# Shaping a helical minibinder against a DUF861 protein

A proline on a surface loop marked one side of this site, offering a rigid, nonpolar ring beside a stretch of β-strands. The target was a DUF861 domain-containing protein from *Pseudaminobacter arsenicus*, and the binder was a 68-residue miniprotein with three helices. No laboratory work lay behind the structures or binding changes described here, all of which were computed.

Target sequence: MVRIHEANAEKVTTNDLPTRTDGNPVHDSWPVFKNVNEKVRSGIWQSSAGAWVTEISGYTEFCYLIEGEALVTDQDGRVNHIKAGDAFVMPDGFTGRWEVAQFVKKYFVIANT

Starting binder: DEDLSDEEIRARIRKLLAEIRRIARNDGGSKAGLRKIRRLMREAKRLARDYDPEDESDVEDLIDQLQQ

Modelled complex:
């Protein structure tokens, strides 16, 4: 059993995102778990305020929001407001824009598809 | 695409990232901008899949920048 906890991974920080569309969001991730063939990965991720584009291809991502909130606009223009306590999936083929006013933190599970 | 060296792959990924940055800043809120970013990101990820990250740490950083 592997606990998804920040103490179980070294933080990886991404500044100056290529896909940022507004502000200067900083992404931190804690890549806590990878299975032996690396097709399944899980951990913690967070972002400061800003906006960016997410493109999902070759995998599917399950998310559970721990803290904060975001607006996620998909490629069809649908706006989803997500907040702490919400679970959602960004499926293989998803493209959308995230907007974070203050802060957001989530658990994630990524599986190759 | 077919017989690119690691240096050529790295250079192409950097070009794709630069174009993604330009579109994201100038047109990233529109459907047309999102479609362009999607296409460029998928191409960059395709190139990155064939690259061995054990060879160069700076390419590993580029690959990480594609994952969000």
């Amino acid at each position: 059993m592997v606990r998804i906890h920040e103490a179980n991974a070294e933080k990886v920080t991404t500044n100056d995102l290529p896909t940022r569309t507004d502000g200067n969001p900083v992404h931190d991730s804690w890549p806590v778990f990878k299975n032996v063939n690396e097709k399944v990965r899980s951990g913690i991720w967070q972002s400061s305020a800003g906006a960016w584009v997410t493109e999902i291809s070759g995998y599917t991502e399950f998310c559970y929001l721990i803290e904060g909130e975001a607006l996620v606009t998909d490629q069809d223009g649908r706006v989803n407001h997500i907040k702490a306590g919400d679970a959602f999936v960004m499926p293989d083929g998803f493209t959308g824009r995230w907007e974070v006013a203050q802060f957001v933190k989530k658990y994630f599970v990524i599986a190759n598809t | 695409d077919e017989d690119l060296s690691d240096e050529e792959i790295r250079a192409r990924i950097r070009k794709l990232l630069a174009e993604i940055r330009r579109i994201a800043r100038n047109d990233g809120g529109s459907k047309a901008g999102l479609r362009k970013i999607r296409r460029l990101m998928r191409e960059a990820k395709r190139l990155a899949r064939d690259y061995d990250p054990e060879d160069e740490s700076d390419v590993e950083d580029l690959i990480d920048q594609l994952q969000q």

At the start, the binder's first helix lay against the target's Asp16, Pro18 and Thr19. Its second helix crossed the strands near target Val53, Glu55 and Thr95, and its third touched the proline. Each mutant was made from the running best and compared with it. Swapped residues always belong to the binder.

## Valine in place of Met41, arginine in place of Lys45

Together, these swaps were predicted to diminish binding sharply and were dropped. Met41 had packed against target Thr19 and Glu55, while Lys45 had formed a salt bridge with Glu55 and a hydrogen bond to its backbone. The mutant had no reliable pose, and either swap could have been responsible.

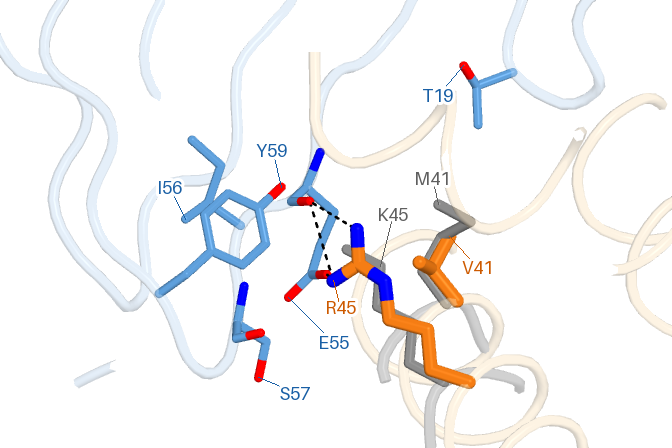
Valine in place of Met41 and arginine in place of Lys45 near target Thr19 and Glu55, with old side chains gray, new ones orange and target residues blue. These views use one predicted model apiece and draw its polar contacts as dashes; only those that persist from model to model count as bonds in the text.

## Glutamate in place of Leu17

Glutamate here made a better predicted binder, which became the running best. Like the leucine, it packed against target Pro18, presumably through its methylene groups, and binder Leu66 now reached that ring too. The added packing may have helped, since the new charge found no partner on the target.

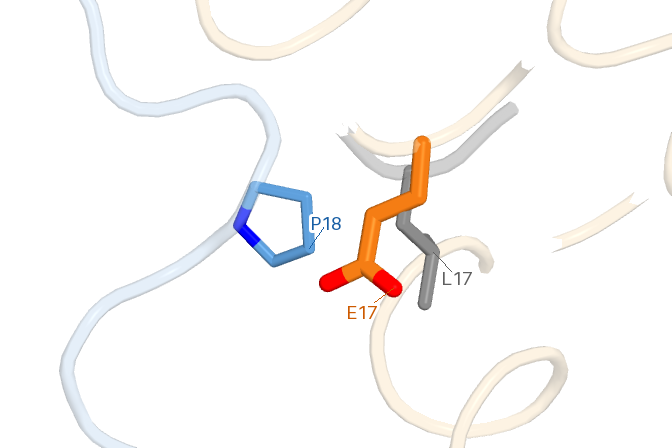
Glutamate in place of Leu17, beside target Pro18.

## Valine in place of Ile20, arginine in place of Ala24

Computed binding went down steeply with this pair, which was discarded. Both original residues had rested on target Thr19, and the mutant could not be docked with confidence. Valine may have left a gap, or the long arginine may have crowded the loop.

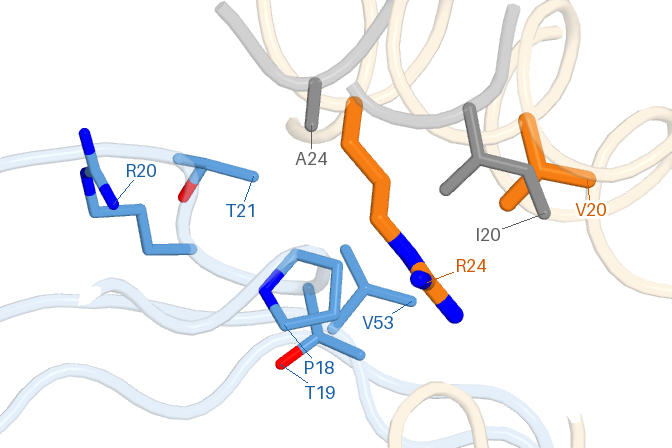
Valine in place of Ile20 and arginine in place of Ala24, near target Pro18, Thr19 and Arg20.

## Glutamate in place of Leu34

This mutant was a far poorer predicted binder and was set aside. Leucine had covered target Val53, Gln75, Thr95 and Gly96, whereas glutamate touched only Val53. New contacts elsewhere with target Asp16 and Tyr59 did not compensate. A carboxylate probably paid heavily for giving up water against this uncharged patch.

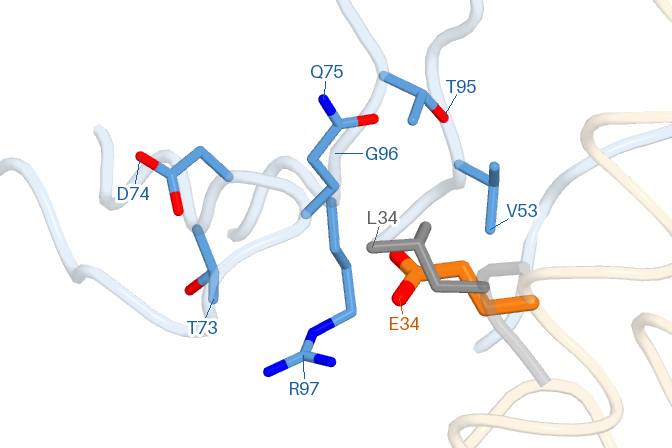
Glutamate in place of Leu34, near target Val53, Gln75, Thr95 and Gly96.

## Leucine in place of Gly28

Leucine in this binder loop was predicted to diminish binding greatly, so glycine stayed. Gly28 had only grazed target Thr21, Val53 and Arg97, yet the mutant lacked a trustworthy pose. The loop may have needed glycine's backbone freedom, or had no room for a side chain.

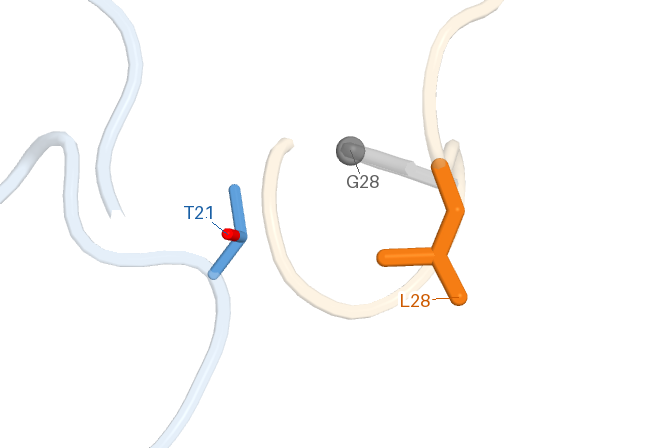
Leucine in place of Gly28, near target Thr21.

## Phenylalanine in place of Leu66, tyrosine in place of Gln68

With both aromatic swaps, computed binding went down, and neither was carried forward. Phe66 kept the leucine's contact with target Pro18. Tyr68 traded the glutamine's contact with target Thr14 for Ser29, Trp45, Phe108 and Ile110. Meanwhile, binder Lys31 lost target Asp76 and binder Leu34 lost Gly96, so the second helix may have been seated less well.

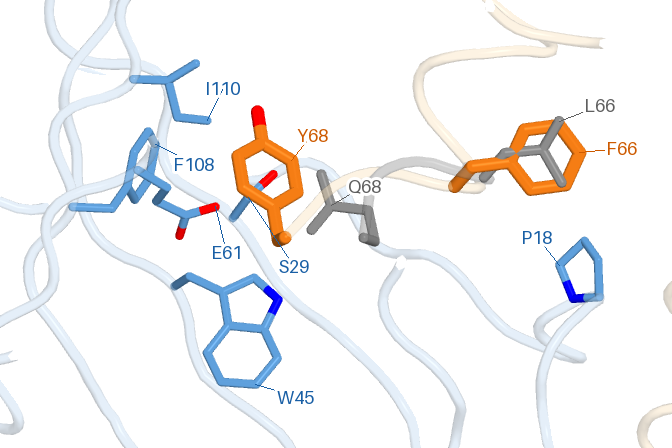
Phenylalanine in place of Leu66 and tyrosine in place of Gln68 near target Pro18, Trp45 and Phe108, with the old binder laid onto the new pose.

## Asparagine in place of Leu34

Asparagine gave a much poorer predicted binder and was rejected. No dependable pose remained to replace the leucine's packing around target Val53 and Thr95. Since a neutral amide fared badly just as glutamate had, polarity seemed a likelier problem than charge alone.

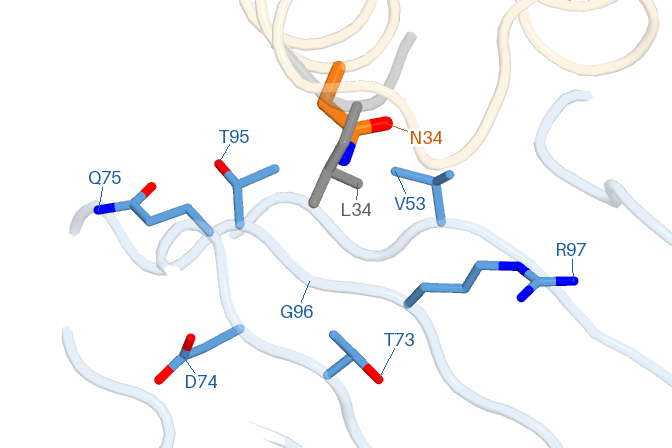
Asparagine in place of Leu34, near target Val53, Gln75 and Thr95.

## Tyrosine in place of Ala24, threonine in place of Gln68

These swaps were predicted to diminish binding severely and were left behind. Ala24 had touched target Thr19 and Gln68 had touched Thr14, but the mutant's placement was uncertain. Bulk at position 24 was again a suspect, though the threonine could not be cleared.

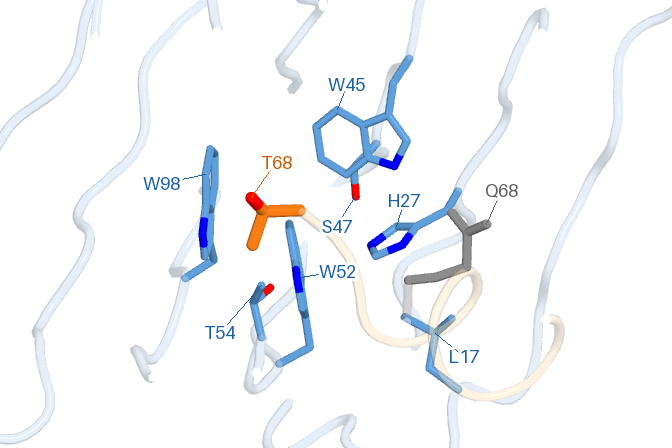
Threonine in place of Gln68 near target Trp45 and Thr54, with the mutant laid onto the earlier design's pose.

## Glutamate in place of Arg38

Reversing this charge left computed binding about the same, and arginine was retained. Glutamate preserved the packing on target Glu55 and Thr95 and the hydrogen bonds to Gln75 and Thr95. The bond to the target's Gly93 backbone passed to binder Arg42. Positive charge at position 38 thus appeared dispensable.

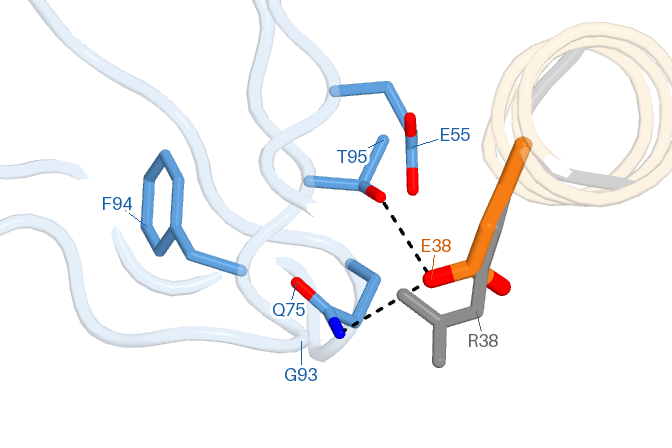
Glutamate in place of Arg38, near target Glu55, Gln75, Gly93 and Thr95.

## Asparagine in place of Gln68

The shorter amide was neither a better nor a poorer predicted binder, so glutamine remained. The terminal residue left target Thr14 to pack against and hydrogen-bond with Thr54, suggesting a mobile tail that had exchanged one modest contact for another.

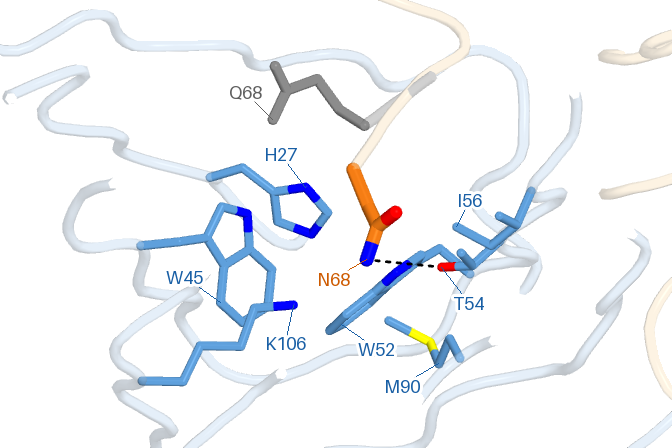
Asparagine in place of Gln68, near target Trp45 and Thr54.

## Arginine in place of Lys31

Computed binding held steady with arginine, and the running best stood. Either positive side chain packed against target Asp76. Farther away, the backbone of binder Gln67 gained a hydrogen bond to target Tyr59, while binder Leu66 slipped off Pro18.

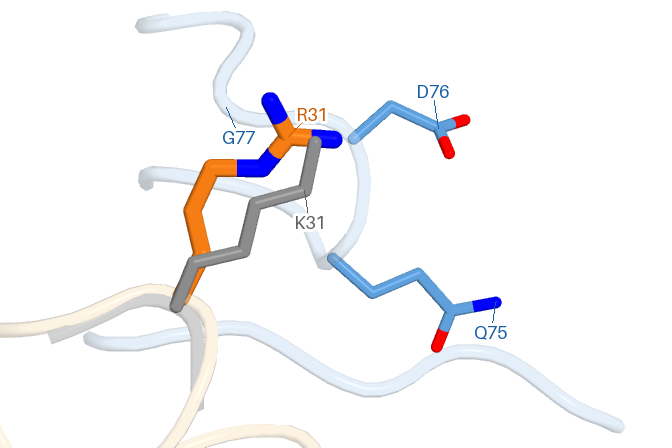
Arginine in place of Lys31, near target Asp76.

## Asparagine in place of Ala24

This swap alone sent computed binding far down, and it was not kept. Alanine's methyl group had sat against target Thr19, whereas asparagine yielded no credible pose. Together with the arginine and tyrosine mutants, this suggested a space too tight for larger side chains.

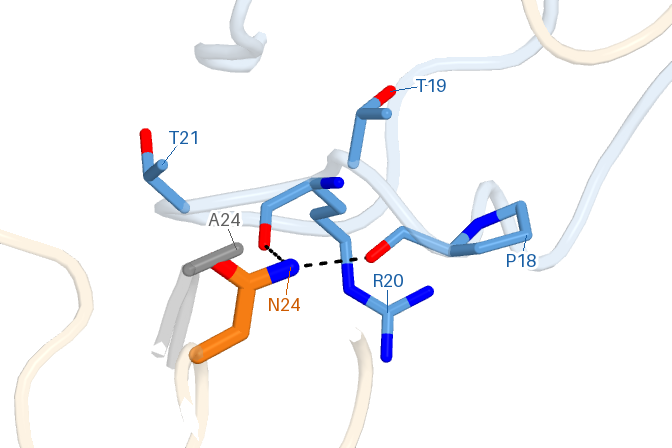
Asparagine in place of Ala24, near target Thr19 and Thr21.

## Phenylalanine in place of Glu17, serine in place of Gly29

This pair was predicted to boost binding and became the running best. Phe17 took over the packing on target Pro18, a natural partner for an aromatic face, and Ser29 settled against target Arg97, which glycine had only brushed. Binder Leu62 also reached Pro18, and binder Gln65 met target Val12 and Thr14. In exchange, binder Leu34 lost target Val53 and Gln75, and binder Met41 lost Thr19. Neither swap was tested alone, so the credit was shared.

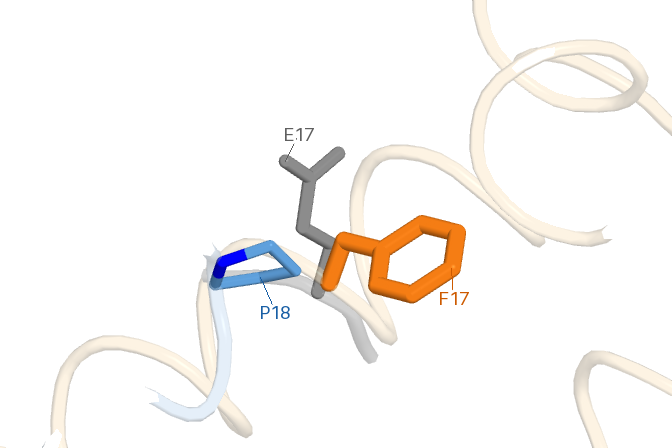
Phenylalanine in place of Glu17, beside target Pro18.

## Tyrosine in place of Phe17, glycine in place of Ala24

The double mutant was a much poorer predicted binder and went no further. Tyr17 moved from target Pro18 to Thr19, while Gly24 gave up Thr19 for a backbone hydrogen bond to target Arg97. Binder Ile20 lost Thr19 too, and binder Arg21 lost its salt bridge and hydrogen bond to target Asp16. The first helix seemed to have shifted, through the added hydroxyl, the missing methyl group or both.

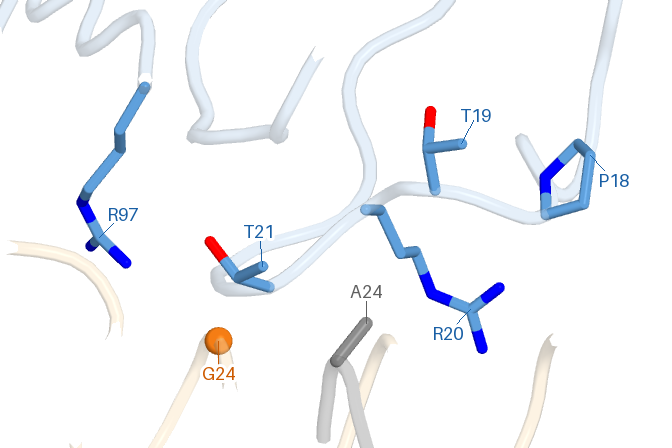
Glycine in place of Ala24, near target Thr19 and Arg97.

## Methionine in place of Leu62

Methionine was predicted to diminish binding, so leucine stayed. Leu62 had packed on target Pro18, but Met62 made no lasting contact, and binder Gln67 lost a hydrogen bond to target Arg41. The branched leucine probably fitted the ring better than a flexible, linear chain.

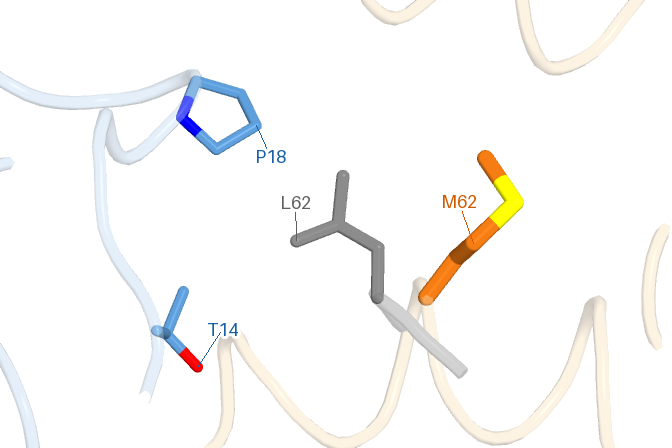
Methionine in place of Leu62, near target Thr14 and Pro18.

## Glutamine in place of Arg38

Glutamine made little difference to computed binding and was not adopted. It kept the packing on target Glu55 and Thr95 and the hydrogen bonds to Thr95 and the Gly93 backbone, adding one to Gln75. Positive, negative and neutral residues had now all served here, apparently because each offered reach and a polar tip.

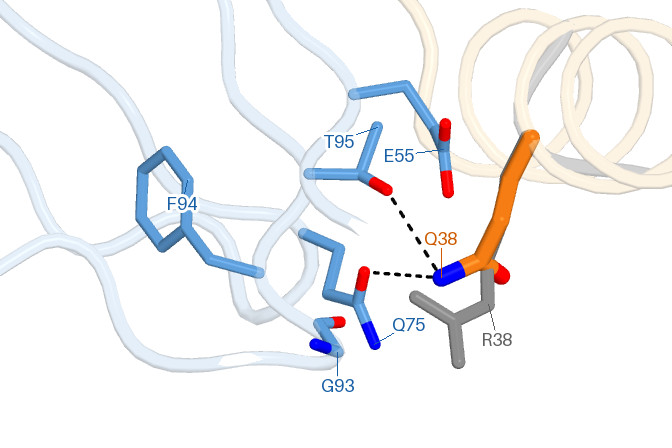
Glutamine in place of Arg38, near target Gln75, Gly93 and Thr95.

## Tyrosine in place of Gln68

Computed binding went up with this single swap, which joined the running best. Glutamine had by now come to lie against target Trp45 and Phe108, with a backbone hydrogen bond to Lys106. Tyrosine lost that bond but extended the packing to target Ser29 and Ile110, and binder Gln67 also reached Ile110. A broad ring plausibly suited this aromatic patch. The earlier loss with Tyr68 may therefore have come from Phe66, although the rest of the binder had changed as well.

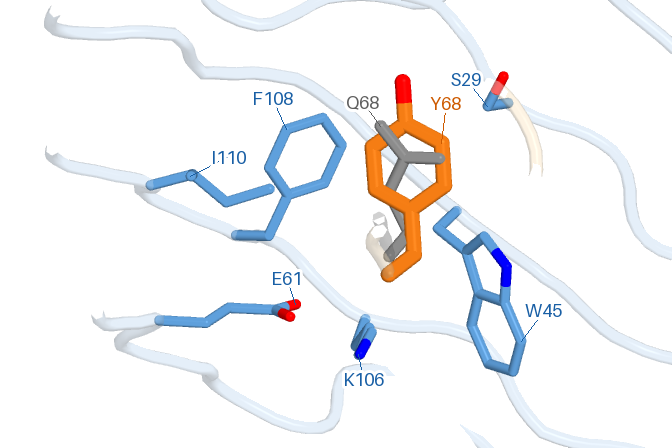
Tyrosine in place of Gln68, near target Ser29, Trp45, Phe108 and Ile110.

## Isoleucine in place of Leu34

The isoleucine mutant was about as good a predicted binder, and leucine was kept. Packing on target Gly96 gave way to glancing contacts with Val53, Thr95 and Arg97, while binder Ile20 gained target Pro18. Set beside glutamate and asparagine, this implied that nonpolar character mattered more than exact shape.

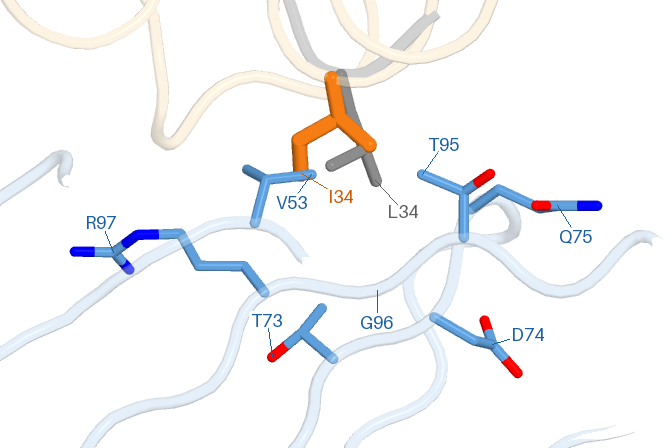
Isoleucine in place of Leu34, near target Val53, Thr95, Gly96 and Arg97.

## Arginine in place of Lys45

Arginine was predicted to diminish binding sharply, and lysine remained. It reproduced both the salt bridge to target Glu55 and the bond to its backbone, but binder Arg42 lost its own salt bridge there. The bulkier guanidinium may have displaced that neighbor, though the contacts hardly explained so large a drop. This swap might also have sufficed to spoil the first mutant.

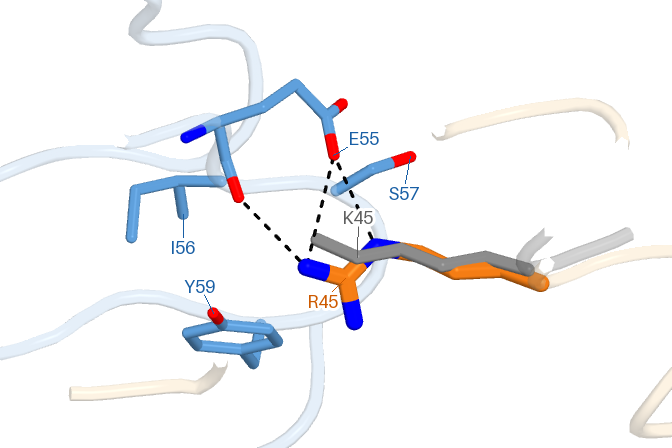
Arginine in place of Lys45, near target Glu55, Ser57 and Tyr59.

## The resulting design

The overall best had phenylalanine in place of Leu17, serine in place of Gly29 and tyrosine in place of Gln68. It was a far better predicted binder than the start, with a confidently modelled interface.

Final binder: DEDLSDEEIRARIRKLFAEIRRIARNDGSSKAGLRKIRRLMREAKRLARDYDPEDESDVEDLIDQLQY

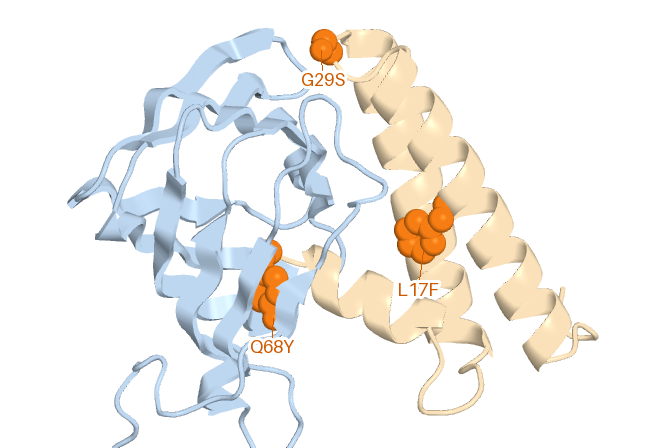
The whole final complex, with the target pale blue, the binder pale orange and side chains that differ from the start as orange spheres.

## What this target wants from a binder

The predictions favored surrounding target Pro18 with nonpolar side chains, supplied by binder Phe17, Leu62 and Leu66, although glutamate also served at position 17. Binder Ile20 and a small Ala24 rested on target Thr19, and binder Arg21 paired with Asp16. On the strands, the models preferred leucine or isoleucine at binder position 34 and lysine at 45, which shared target Glu55 with binder Arg42. Position 38 accepted long polar residues regardless of charge. At the tail, tyrosine was favored against target Trp45, Phe108 and Ile110.

The predictions argued against enlarging binder Ala24 or Gly28, putting a polar residue at 34, using methionine at 62 or substituting arginine at 45. They also counselled caution with glycine at 24, tyrosine at 17, valine at 20 or 41, phenylalanine at 66 and threonine at 68, each seen only in a losing pair.